Scientist: The target is demethylmenaquinone methyltransferase, with this sequence: MFDDVAPKYDVVNDVLSMGQTRRWRRIVVEAMDVKAGQRVLDLAAGTGTSSEPYADAGIDVVACDFSLGMLKVGKRRRPDINFIAGDATRLPFADNTFDASTISFGLRNVNEPKKALAEMLRVTKPGGRLVIAEFSQPVVPLWRTMYTEYLMRALPAIAVKVSSNPDAYVYLAESIRAWPDQDHLAAWLQEAGWEDVTYRNLSGGIVAVHRARKPDGPGAGPAAGAKALASHTGPVAKLRRNITRPQR

The starting minibinder is: MKVKQYGDTPKEQIEDLEDDIEFMEEVMSYLMKNGFSLSPEDIKMYHELMKQYKKDLKKLKEELAKEEKEQ

All structures and binding outcomes here are computed predictions, not measurements.

How does the binder mutant with V3P, E15D and M24L rate: does it help, hurt or make no difference?

Colleague: It is predicted to hurt, so the starting design remains the incumbent, our best so far. E15, on the binder's first helix, forms salt bridges with target R23 and R26, whereas the shorter D15 finds no stable partner. P3 still meets target Y199, and L24 target W143 and M146. The binder also shifts, losing the hydrogen bond from its D20 to the target's G204 backbone. No single mutation can be blamed.

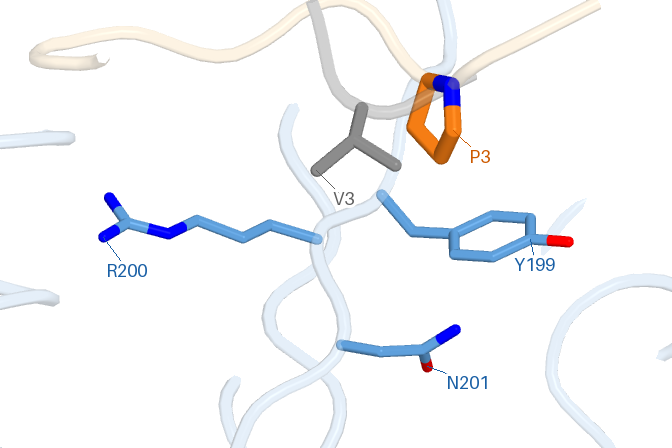
Binder V3P near target Y199, R200 and N201, with the old side chain gray, the new one orange and target residues blue. Throughout, dashed lines are the polar contacts of just the one model drawn; the text goes by what most predictions agree on, which may be fewer bonds.

Scientist: Where does the mutant with D19S, Y30F and M45F land relative to the incumbent?

Colleague: On par in the predictions, so it is not kept. Serine at binder position 19 gives up a salt bridge with target R23 but hydrogen-bonds to R23 and Q20. F30 adds contact with target R153, and F45 with target V140. Gains and losses may cancel.

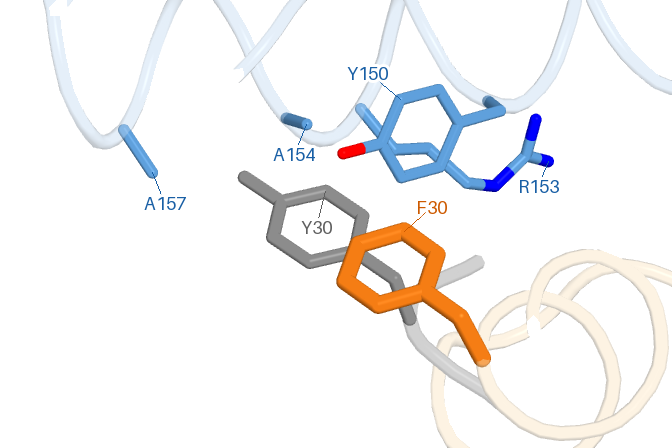
Binder Y30F beside target Y150, R153, A154 and A157.

Scientist: Are D16F, M28K and L31P likely to hurt the interaction?

Colleague: Yes, the predicted damage is large, and the mutant cannot be placed reliably. In the incumbent, D16 pairs with target R23 and R200, while M28 and L31 rest against target M146. Removing that acid, adding charge to a hydrophobic contact and putting proline in a helix could each contribute.

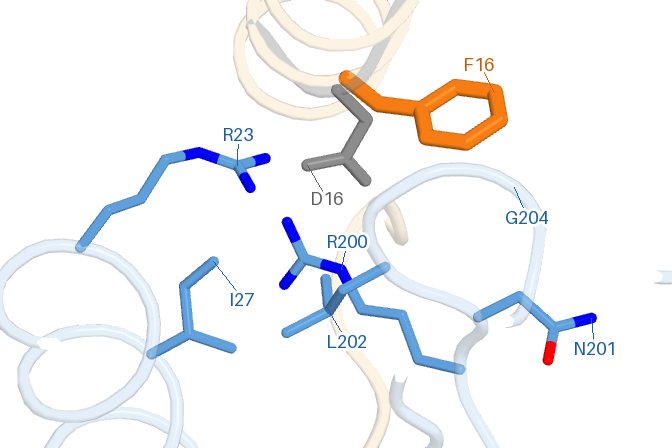
Binder D16F, laid onto the earlier design's pose, near target R23, I27 and R200.

Scientist: Verdict on D16G with D19S?

Colleague: Detrimental, as modelled. Binder G16 has no side chain to bridge target R23 and R200, and S19 again trades its salt bridge for hydrogen bonds. Since D19S appears in a neutral mutant too, I suspect the glycine, which can also loosen a helix, or the loss of both acids at once.

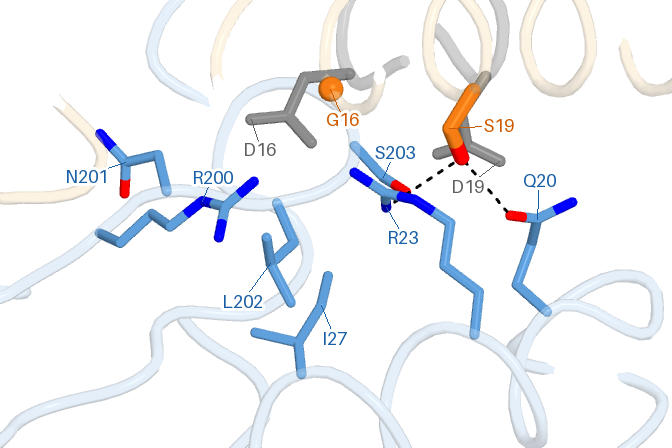
Binder D19S and D16G near target Q20, R23, R200 and S203.

Scientist: Does the mutant with V27F and M28I bind less well than the incumbent?

Colleague: Yes, less well by prediction. Binder V27 sits among target M18, W143 and M146; the bulkier F27 loses W143, and I28 only grazes M146. The binder settles differently, with new contacts to target Y150 that apparently do not compensate. Both replacements are hydrophobic, so shape probably matters here.

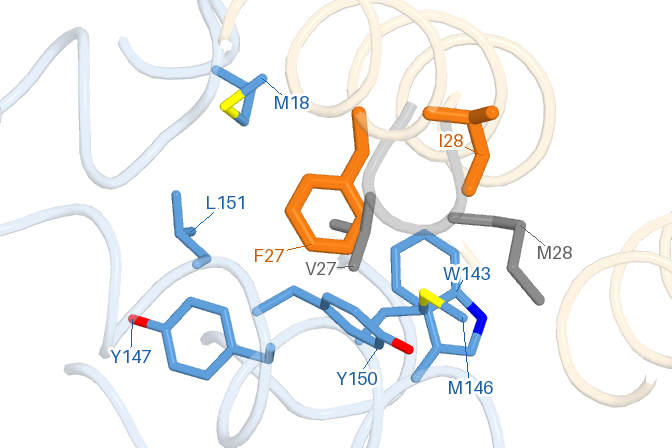
Binder V27F and M28I near target M18, W143, M146 and Y150.

Scientist: Rate L49K: helps, hurts or neutral?

Colleague: It helps predicted binding, and this mutant becomes the incumbent. L49, on the binder's second helix, hardly reaches target V140 and L142, but K49 lies against target W143. Lysine's long carbon chain can cover an aromatic ring while its charge stays in water. The binder also shifts so that its Y46, M50 and Y53 meet that tryptophan, which may explain much of the gain.

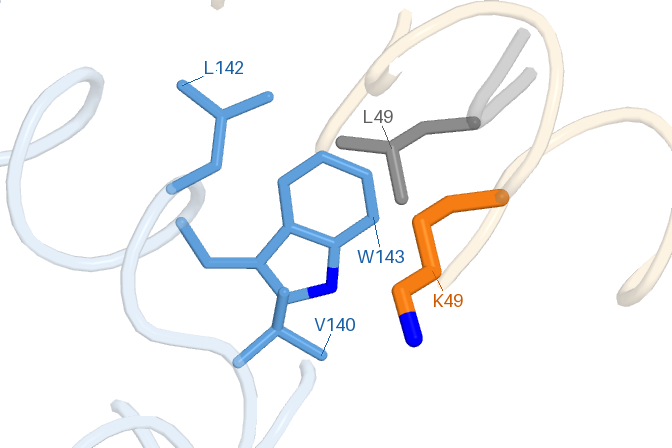
Binder L49K beside target V140, L142 and W143.

Scientist: Where does adding K2P, V27E and K49I put us against this incumbent?

Colleague: Far below it, by prediction. Binder E27 hydrogen-bonds to the target's Y147 backbone, but its charge sits among M18, M146, Y147 and Y150, where shedding water is probably costly. I49 keeps contact with target W143, and P2 is marginal to the interface. The glutamate is my main suspect, though it is not isolated.

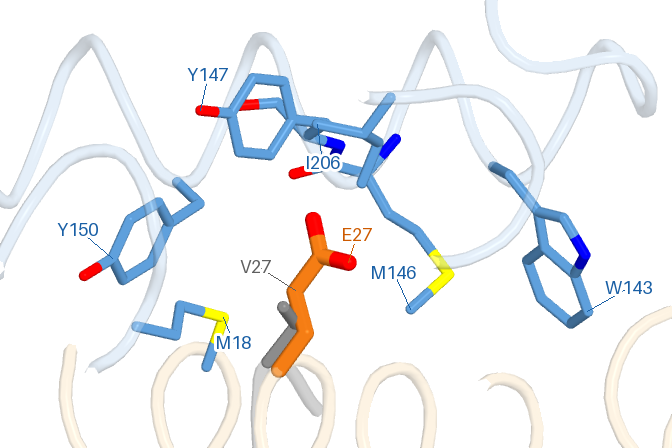
Binder V27E among target M18, M146, Y147 and Y150.

Scientist: Would E12Y, Y46F and D56Y be expected to weaken the interaction?

Colleague: No, predicted binding stays about the same, and the incumbent stands. Binder Y12 still touches target R200, without the salt bridge. F46 keeps target W143 and M146, suggesting that the ring matters more than the hydroxyl. Y56 reaches I243, R245 and P246 near the target's C-terminus, with no net benefit to the mutant.

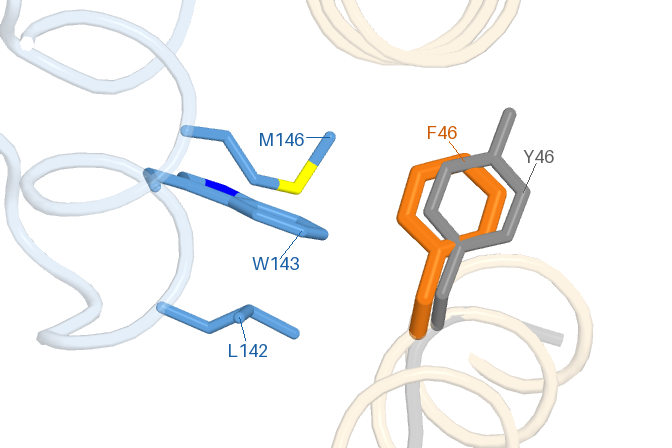
Binder Y46F beside target L142, W143 and M146.

Scientist: What is the verdict on E15I, G35A and F36Q?

Colleague: Detrimental in the predictions. Binder I15 cannot form the salt bridges to target R23 and R26, and offers only a backbone hydrogen bond to R23. In the loop between the binder's helices, Q36 largely gives up the phenylalanine's packing against target E149 and R153. Either loss could outweigh the new hydrogen bonds, including one from the A35 backbone to target R153.

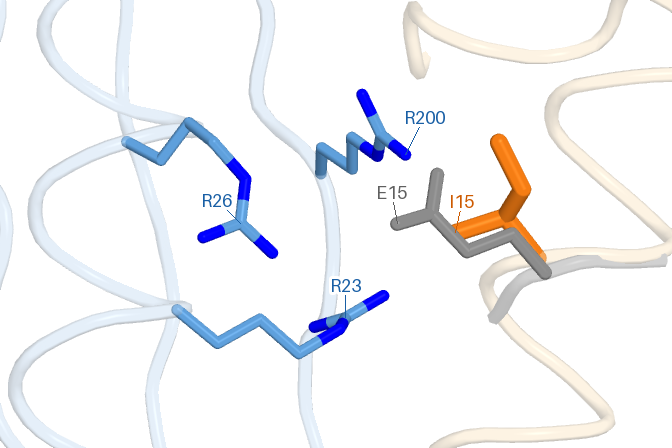
Binder E15I near target R23, R26 and R200.

Scientist: Does the mutant with Q5K, Y30P and L31M bind less well?

Colleague: Yes, it is predicted to bind far less well, with no trustworthy bound arrangement. The incumbent's Y30 lies on target Y150 and A154, its L31 on M146, E149 and Y150, and its Q5 on Y199. Proline removes the aromatic ring and a backbone hydrogen-bond donor, so it may disrupt the end of the first helix, but the other mutations could contribute.

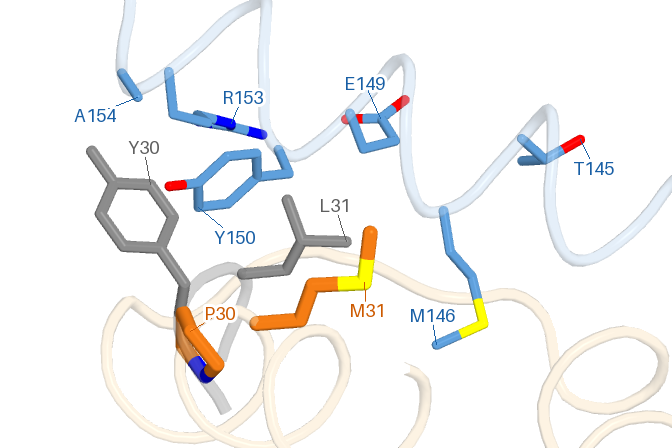
Binder L31M and Y30P near target M146, E149, Y150 and A154.

Scientist: Do D19E and Y30F help, hurt or change nothing?

Colleague: They are computed to be neutral, so neither is kept. Binder E19 preserves the salt bridge to target R23, reaches Q20 and hydrogen-bonds to S203. F30 keeps target Y150 and A154 and adds R153. The extra contacts bring no clear gain.

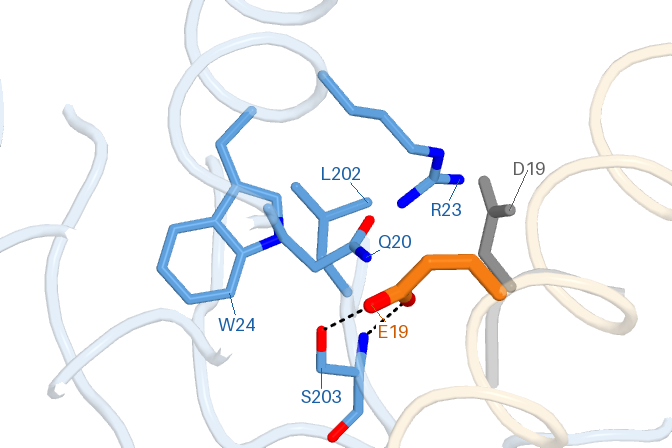
Binder D19E near target Q20, R23, W24 and S203.

Scientist: Where does D19E land when paired with Q5E?

Colleague: Below the incumbent, as predicted. Binder E5 still rests on target Y199, and E19 still bridges target R23, this time without the hydrogen bonds to S203. The binder moves, but the contacts do not explain the decline.

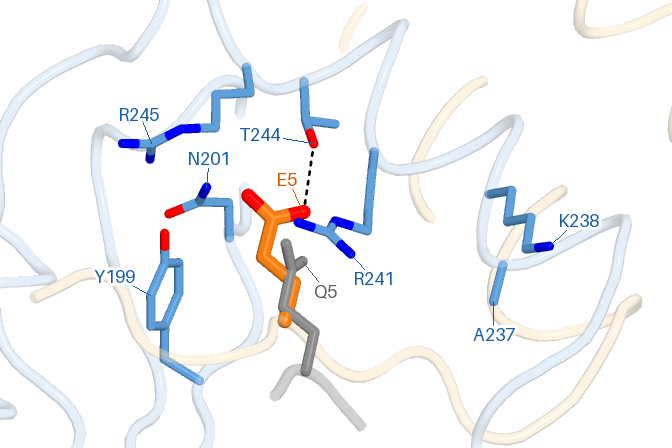
Binder Q5E near target Y199, N201, K238 and R241.

Scientist: Are Y6L, F23V and D42Q likely to hurt?

Colleague: No, they are predicted to help, and all three join K49 in the incumbent. In the binder's N-terminal loop, L6 keeps the tyrosine's packing with target T198, Y199, R200, V209 and R211 and adds A31, though a backbone hydrogen bond to Y199 goes. V23 retains target M18, Q20 and S203 while releasing S17, Y147 and I206. Q42 stays on target L142. Smaller side chains may let the binder seat better, but the credit belongs to the set.

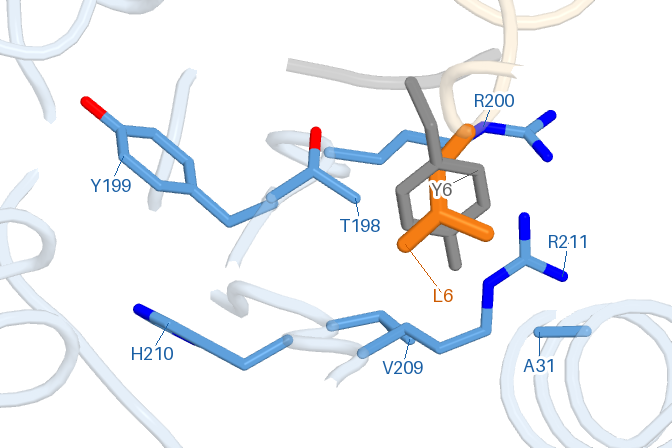
Binder Y6L among target A31, T198, Y199, R200, V209 and R211.

Scientist: Verdict on E12N?

Colleague: Neutral by prediction, so E12 stays. This binder glutamate forms a salt bridge with target R200 but also sits near the negative target E30. Asparagine keeps touching R200 while removing both attraction and repulsion, which plausibly balance.

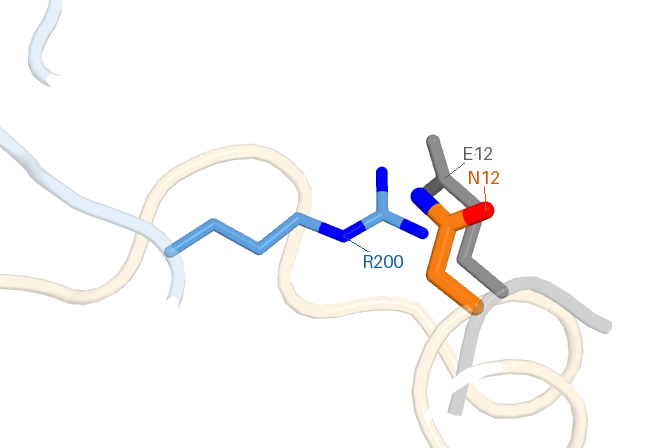
Binder E12N beside target R200.

Scientist: Is binding weaker with L6I and M50S?

Colleague: Yes, far weaker as modelled. Binder I6 loses target Y199 but keeps its other neighbors. M50 lies against target W143, whereas the small, polar S50 makes no lasting contact. Uncovering the tryptophan is a plausible cause, although isoleucine's different branching may matter too.

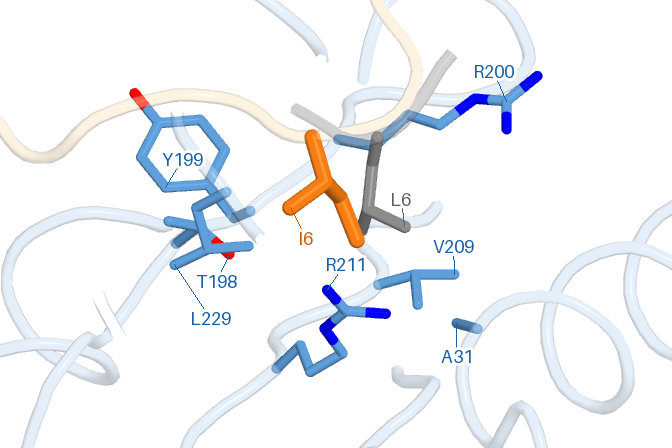
Binder L6I near target A31, T198, Y199, V209 and R211.

Scientist: How does M24V rate: helpful, harmful or neutral?

Colleague: Neutral in the predictions, and M24 remains. Valine at this site on the binder's first helix still meets target W143, so methionine's length seems unnecessary. The hydrogen bond from the binder's K4 backbone to target R211 disappears at no evident cost.

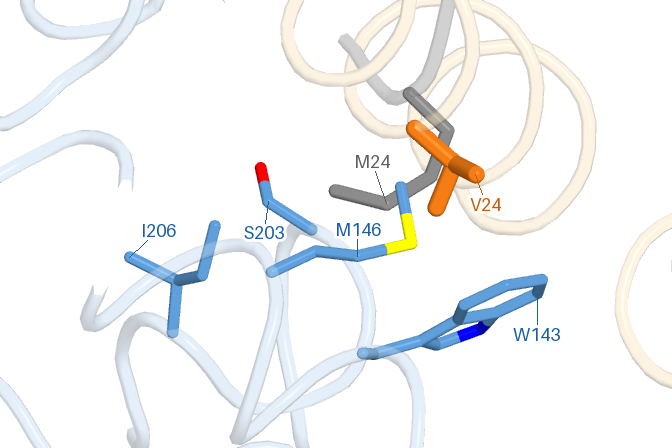
Binder M24V near target W143, M146, S203 and I206.

Scientist: Where does the mutant with K4M and E15D fall against the incumbent?

Colleague: Level with it by prediction, so it is not carried forward. Binder M4 loses the backbone hydrogen bond to target R211. D15 keeps the salt bridges with target R23 and R26, unlike in the first mutant, so whether the shorter acid reaches seems to depend on the surrounding design.

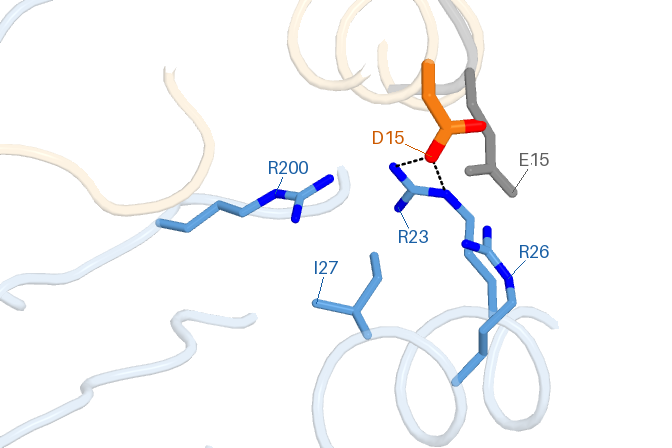
Binder E15D near target R23, R26, I27 and R200.

Scientist: Would D19E with M45E be likely to hurt the interaction?

Colleague: No, the pair is predicted to help, and this mutant becomes the incumbent. Binder E19 keeps the salt bridge to target R23 and hydrogen bonds to S203, while reaching Q20 and hydrogen-bonding to W24. E45 rests against target L142, which M45 only brushes. Binder V27 also gains target Y150, and K49 gains target V140. D19E appears in neutral and worse mutants as well, so the benefit may come from M45E or the combination.

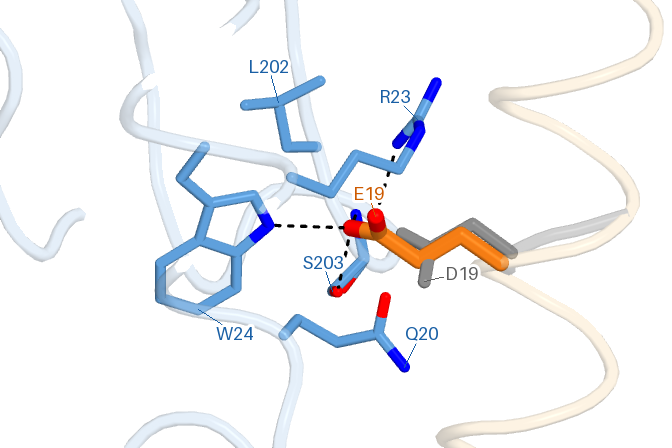
Binder D19E beside target Q20, R23, W24, L202 and S203.

Scientist: Which design is best overall?

Colleague: The one carrying Y6L, D19E, F23V, D42Q, M45E and L49K. It is predicted to bind far better than the start, with a confidently modelled interface. Its sequence is: MKVKQLGDTPKEQIEDLEEDIEVMEEVMSYLMKNGFSLSPEQIKEYHEKMKQYKKDLKKLKEELAKEEKEQ

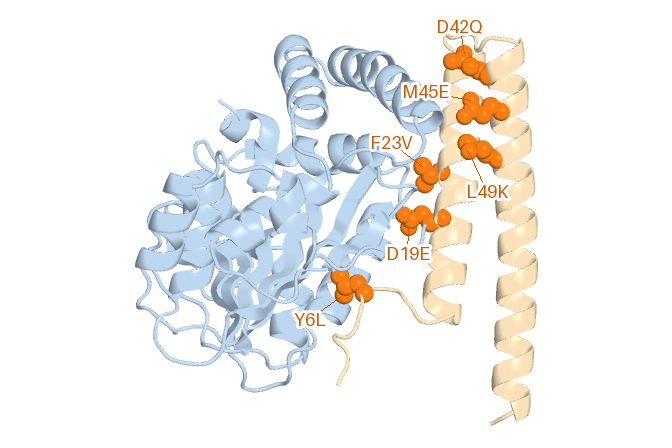
The whole final complex, with the target pale blue, the binder pale orange and side chains that differ from the start as orange spheres.

Scientist: What does this target want from a binder?

Colleague: The predictions favor acids along the first helix: binder positions 15, 16 and 19 face the target's R23, R26 and R200 cluster, and D20 hydrogen-bonds to the target backbone at S203 and G204. They also favor hydrophobic side chains at binder 27, 28 and 31 around target M146, with rings at 30 and 36 near target Y150 and R153. Valine suffices at binder 23 and 24, and leucine at 6 suits the target's strands around Y199 and V209.

The clearest isolated gain is lysine at binder 49, with Y46, M50 and Y53 gathering around target W143. The cautions come from combined mutations and are less certain: avoid proline in the first helix, charge or bulk at 27, removing the acids at 15 and 16, and polar replacements at 36 and 50.